The target is a Bola-like protein from Agaricomycetidae.

Target sequence: MPATSEELEKVIRNSFRVSHLEIEDQSSGCGTSYAIVLVSEDFEGKLSLARHRMVNEALKEQISQMHAFSQVSLFRRLLLIG

Starting binder sequence: DEAIEKDYLQDFKELLSVSLKFKGNPKKILSFVLAFKNMLKQRLKKSPSPLKEEIIAEIDRLYEQYLEKVKKQ

None of these binders was made or tested, so every structure and binding effect described here is a prediction.

The first trial was Y8W/K21L/F22M. The binder's Tyr8 touched target Leu78, Lys21 lay against Gln26 and Ala35 and hydrogen-bonded to Ser70, and the loop residue Phe22 covered target residues 22–24 and 35–37. The ranking hardly moved, and the starting sequence remained the working design. Trp8 met target Phe75, Leu21 traded the Ser70 bond for a backbone bond to Gln26, and Met22 kept the phenylalanine's partners except Val37. A long hydrophobic side chain could apparently stand in for the ring.

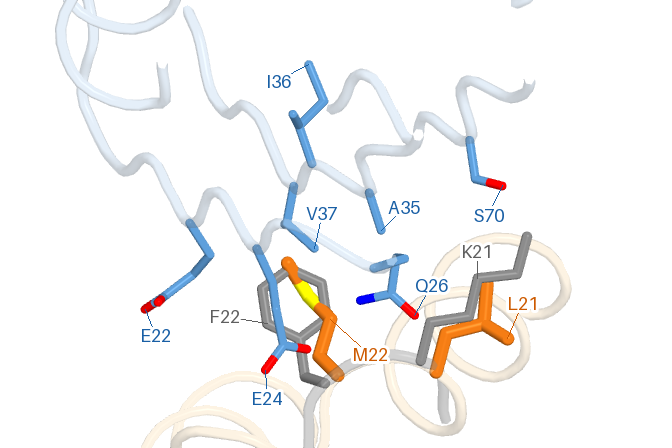
F22M and K21L near target Glu24, Gln26, Val37 and Ser70, with old side chains gray, new ones orange and target residues blue. The close-ups each come from a single predicted structure, whose polar contacts are dashed; a bond that most other predictions lack is treated as absent in the text.

F22P/A35V/F36L/L40A changed that loop along with helix 2, where the binder's Phe36 rested on target Leu74 and Leu78, Leu40 grazed Leu78, and Ala35 had no stable partner. This variant ranked far lower and was dropped. It could not be placed reliably on the target. Removing both aromatic rings plausibly cost too much buried surface, though no single mutation can be blamed.

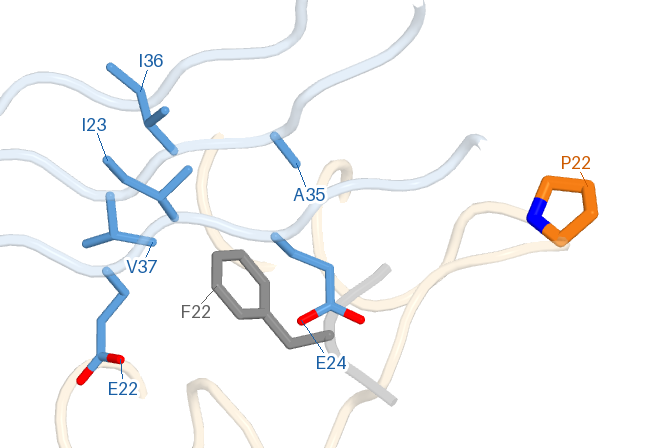
F22P, overlaid on the earlier design's pose, beside target Glu22, Glu24, Ile36 and Val37.

Next came D7S/L15Q/K21Y/R43M. In binder helix 1, Asp7 brushed target Leu47, Ser48 and Arg51, Leu15 sat on Val37 and Val72, and Lys21 bonded to Ser70; Arg43, in helix 2, skimmed Arg77 and Leu78. The modelled interaction became much weaker, with no dependable binding geometry. A polar glutamine facing the target's valines was one likely cause.

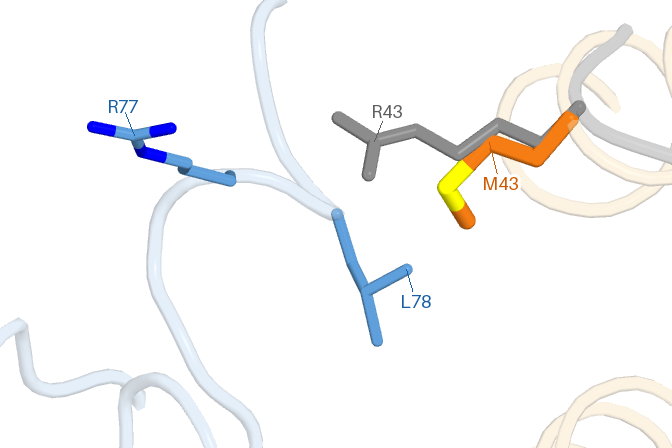
R43M, superimposed on the earlier pose, with target Arg77 and Leu78.

L15A/F22V/K28M altered the binder's Leu15 and Phe22, both in contact with target Val37, and Lys28, which leaned on target Glu22. The ranking fell steeply, and no convincing complex emerged. Alanine and valine are much smaller than the residues they replaced and probably left the hydrophobic surface poorly covered.

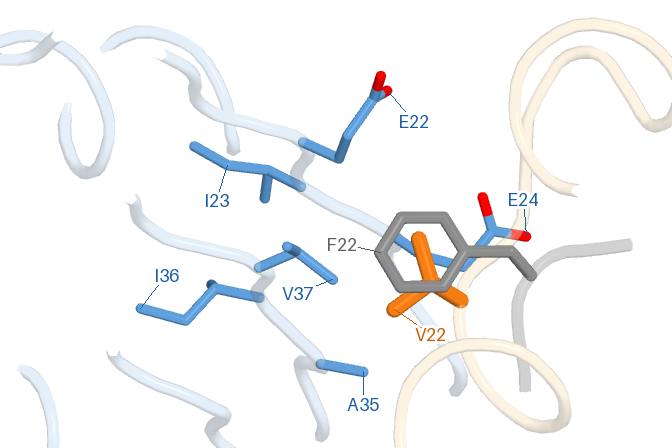
F22V, placed on the earlier pose, near target Glu22, Ile23, Ala35 and Val37.

D7S/L15M/K21F revisited the binder's Asp7, near target Ser48, Leu15, on the valines, and Lys21, at Ser70. It ranked lower and was set aside. Ser7 touched target Leu47 and bonded to the Ser48 backbone, but Met15 only grazed Val72 and Leu74, and Phe21 lost Ser70. The binder's Phe32 also left target His20 and Val37, and Lys23 lost its backbone bond to Glu24, suggesting a looser seat on the strands.

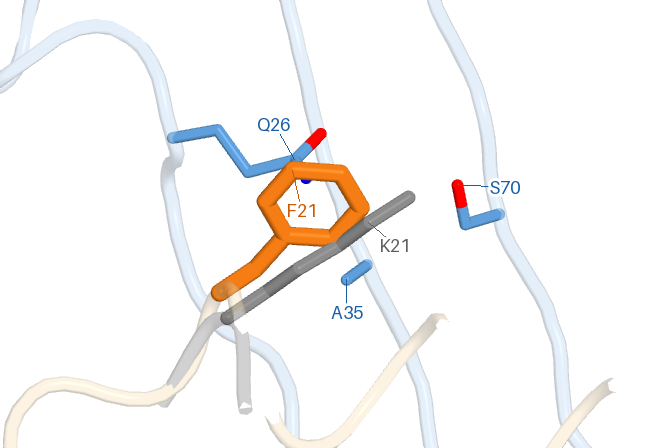
K21F with target Gln26, Ala35 and Ser70.

L15K alone replaced the binder leucine lying on target Val37 and Val72. The modelled interaction was far weaker, and no trustworthy pose remained. Burying a charge against valines is costly, which is the likely explanation, and the result strengthened the suspicion that position 15 contributed to the earlier losses.

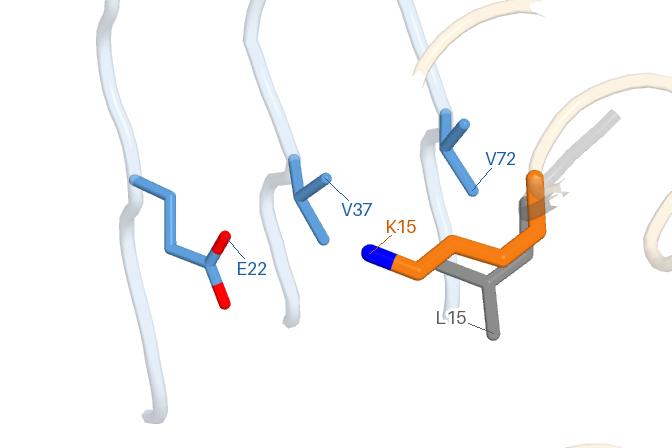
L15K near target Glu22, Val37 and Val72.

D11T changed a helix 1 aspartate that formed a salt bridge with target Arg51 and touched Leu74. The modelled interaction grew stronger, and this became the working design. Thr11 held Arg51 through a hydrogen bond. The binder's Glu14 gained a bond to target Ser48 and Lys21 a backbone bond to Gln26, while Leu15 shifted from Val37 to Leu74. Threonine may suit this border between polar and hydrophobic surface because it accepts a hydrogen bond without bringing a charge near Leu74.

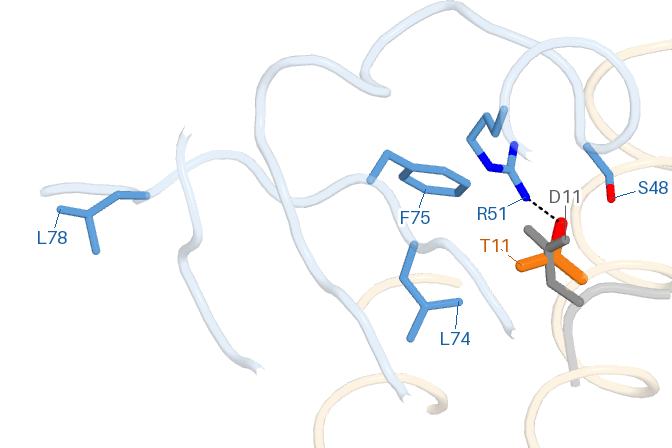
D11T among target Ser48, Arg51, Leu74 and Phe75.

K6L involved a helix 1 lysine with no lasting target contact. The ranking was essentially unchanged, so Lys6 stayed. The leucine found no partner either, and presumably had nothing to bury itself against.

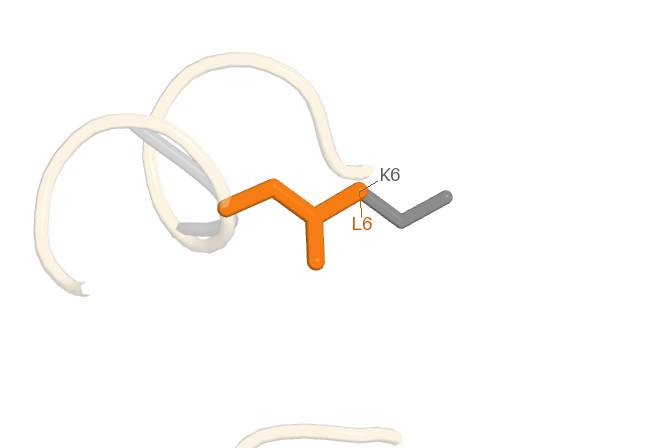
K6L, with no target residue close enough to draw.

In T11D/V18I/K27S, the binder's Thr11 had been bonded to target Arg51, Val18 had rested on Val72, and Lys27 had been free. The variant ranked much lower and was discarded. Asp11 restored the salt bridge and Ile18 spread onto target Ala35, Ser70 and Gln71, while the binder's Tyr8 lost Phe75, Leu15 lost Leu74 and Lys21 slipped from Ser70. Undoing the threonine probably explained part of the drop, and the bulkier isoleucine may have crowded Lys21.

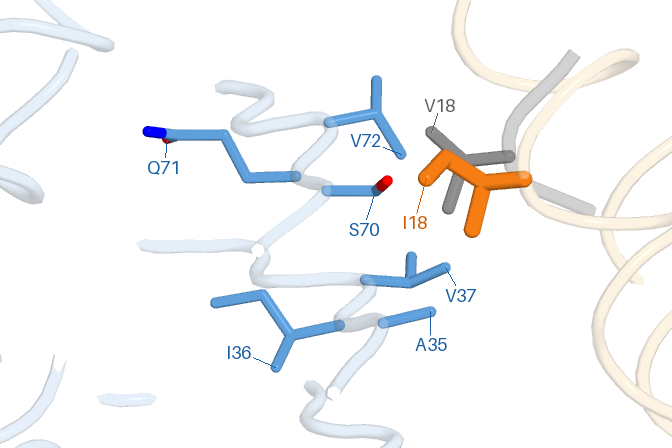
V18I with target Ala35, Ser70, Gln71 and Val72.

I4V/Y8Q/V18I/G24R followed. The binder's Ile4 brushed target Leu47, Tyr8 lay on Phe75, Val18 touched Val72, and Gly24 made a backbone bond to Glu24. The modelled interaction weakened, and the mutations were not kept. Ile18 again reached further, but Val4 lost contact, Gln8 only skimmed target Leu78, and Arg24 lacked the backbone bond. The binder's Glu14 also released Ser48. Losing the aromatic contact and the loop bond may have outweighed any extra packing.

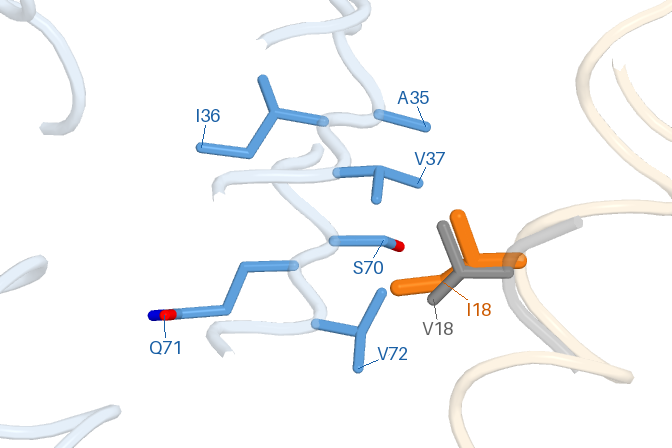
V18I beside target Val37, Ser70, Gln71 and Val72.

K28R exchanged the helix 2 lysine, by now salt-bridged to target Glu22, for another base. It ranked about level and was not adopted. Arginine made the same salt bridge, so either positive side chain seemed adequate.

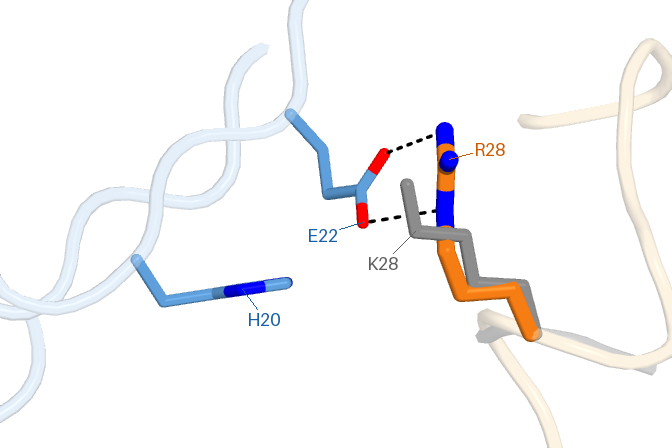
K28R with target His20 and Glu22.

E14K reversed the charge of a binder residue that hydrogen-bonded to target Ser48 and His52 and touched Val72. The modelled interaction held steady, and Glu14 was retained. Lys14 kept only the Val72 contact, while the binder's Leu15 regained Val37. Those hydrogen bonds were apparently dispensable, perhaps because water competes well for them.

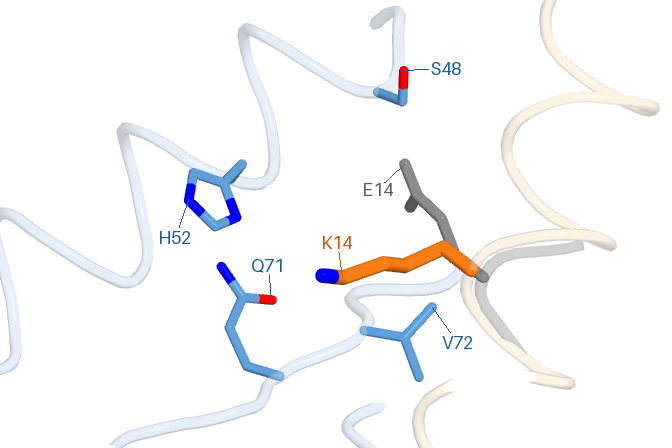
E14K near target Ser48, His52 and Val72.

K28R/A35S/F36Y lay entirely in binder helix 2, where Lys28 paired with target Glu22, Ala35 had no partner, and Phe36 sat on Leu74 and Phe75. It ranked higher and became the working design. Arg28 kept the salt bridge, Ser35 stayed unengaged, and Tyr36 remained on Leu74 while hydrogen-bonding to the Phe75 backbone. Since K28R alone had done little, the new hydroxyl was the likeliest contributor, although it was never separated from A35S.

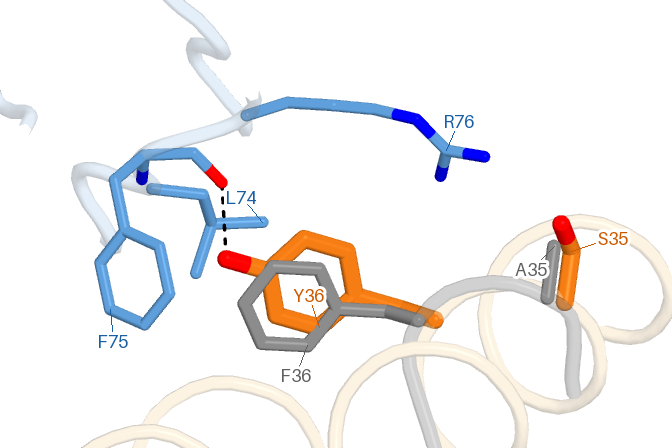
F36Y and A35S with target Leu74, Phe75 and Arg76.

D1S/A3E/G24K/I29M changed the binder's free Asp1, Ala3 near target Leu47, Gly24 with its backbone bond to Glu24, and Ile29, which grazed Glu22 and Val37. The modelled interaction strengthened, and all four were carried forward. Glu3 settled on target Leu47, Lys24 added side-chain contact to the backbone bond, and Met29 engaged Glu22 and Val37 more fully. Longer side chains may have closed small gaps, but the credit belongs to the set.

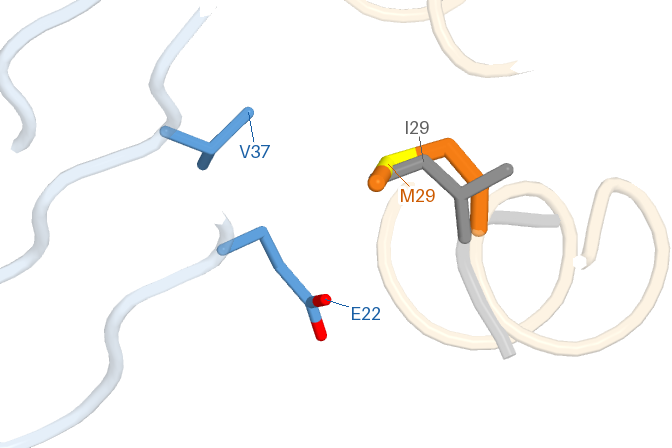
I29M with target Glu22 and Val37.

Before I4L/T11D/M39A/R43K, the binder's Ile4 was free, Thr11 bonded to target Arg51, Met39 brushed Phase-neighbouring Phe75, and Arg43 lay on Phe75 while salt-bridging to Glu44. The variant ranked lower and was left behind. Asp11 recovered its salt bridge, but Lys43 moved to target Leu78, and the binder's Tyr36 and Leu40 both lost Phe75. Disruption around Phe75 probably added to the cost of the aspartate.

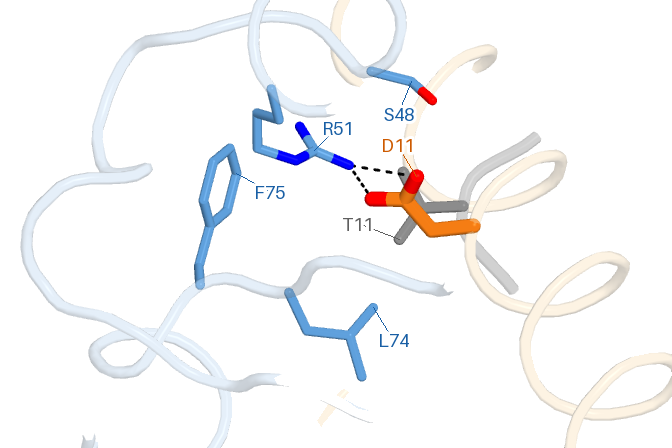
T11D with target Ser48, Arg51, Leu74 and Phe75.

E14D/V18K/M29H replaced the binder's Glu14, bonded to target Ser48 and His52, Val18 on Val72, and Met29 on Glu22 and Val37. The modelled interaction weakened sharply, and the working design stood. Asp14 lost its bonds, Lys18 lay across target Ser70 and Val72 while Lys21 lost Ser70, and His29 bonded to Glu22 but left Val37. Because E14K had shed the same bonds harmlessly, the polar replacements at 18 and 29 were the stronger suspects.

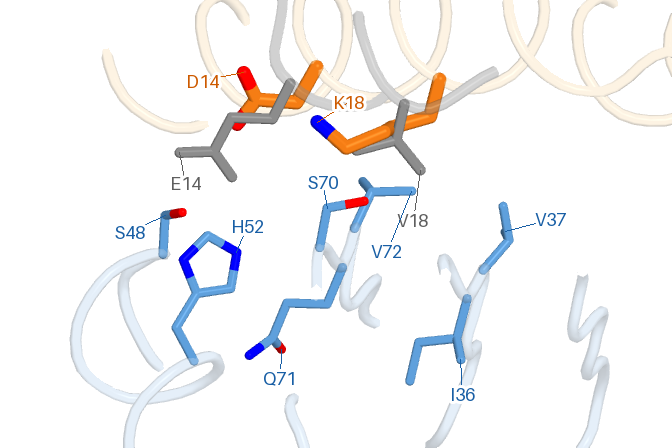
V18K and E14D near target Ser48, His52, Ser70 and Val72.

E14K/N38E/E54K again removed the binder glutamate bonded to target Ser48 and His52, together with Asn38 in helix 2 and Glu54 in helix 3, neither of which had a steady partner. The ranking stayed much the same, and nothing was adopted. Lys14 touched target Val72 and the other two remained unengaged, again suggesting tolerance at position 14.

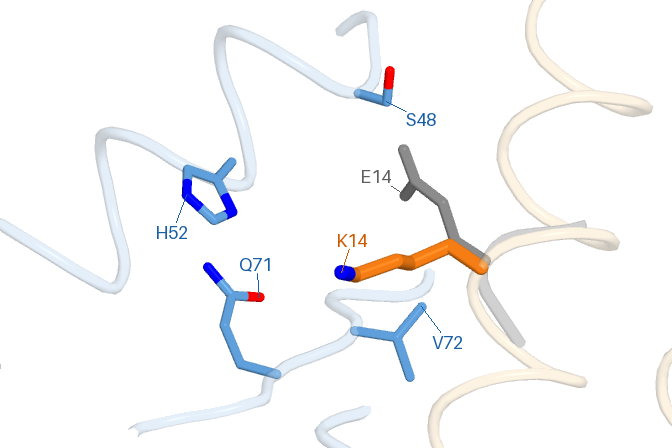
E14K with target Ser48, His52, Gln71 and Val72.

I4E/P26K/L30E changed binder residues that all lacked persistent target contacts. There was no appreciable change in the modelled interaction, and the working design was kept. Glu4 merely brushed target Leu47, while Lys26 and Glu30 found no partners, so these positions probably mattered little to the interface.

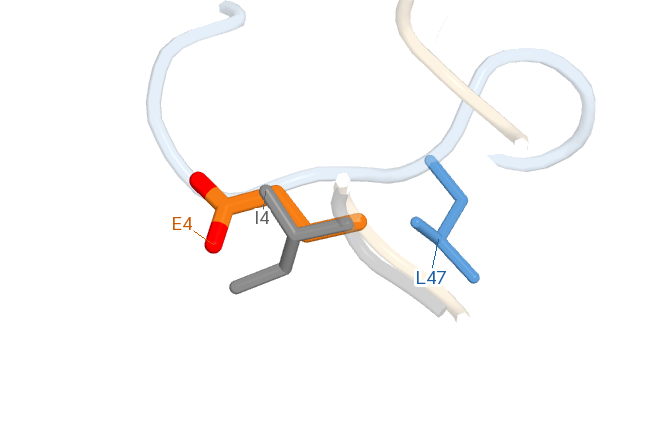
I4E beside target Leu47.

The best design overall ranked far higher than the start and had a confidently predicted interface. It carried D1S/A3E/D11T/G24K/K28R/I29M/A35S/F36Y.

Final sequence: SEEIEKDYLQTFKELLSVSLKFKKNPKRMLSFVLSYKNMLKQRLKKSPSPLKEEIIAEIDRLYEQYLEKVKKQ

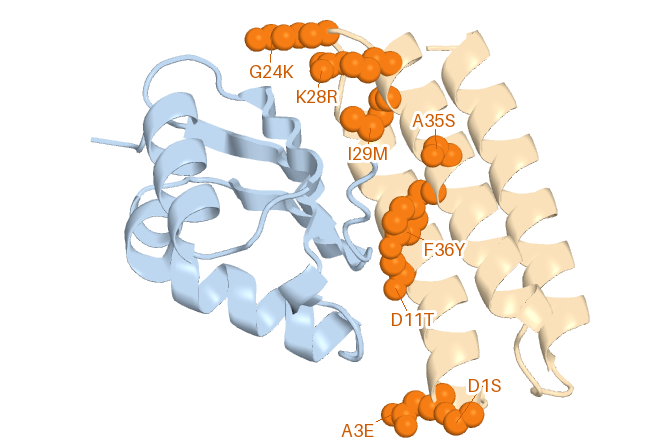
The final complex, with the target pale blue, the binder pale orange, and side chains that differ from the start as orange spheres.

The predictions favor a binder that covers the target's strands with well-fitted hydrophobic side chains. That means leucine at binder position 15 and valine at 18 over target Val72, a large nonpolar residue at 22 across residues 22–24 and 35–37, and methionine at 29 beside Val37. Phe32, never varied, spanned target His20, Val37, Val39 and Leu74. Around target Phe75, the favored arrangement was an aromatic at binder position 8, Tyr36 bonded to the backbone, Leu40, and Arg43 reaching Glu44, though these were only varied in combinations.

Among the polar contacts, the predictions favor threonine over aspartate at binder position 11, facing target Arg51, and accept lysine or arginine at 28, opposite Glu22. The best design also kept backbone bonds from its loop to target Glu24. Position 14 tolerated charge reversal, and changes away from the interface mostly did little. The clearest thing to avoid is a charge at binder position 15. Polar or small residues there, proline or valine at 22, aromatics at 21, and larger side chains at 18 appeared only in lower-ranked combinations and also deserve caution.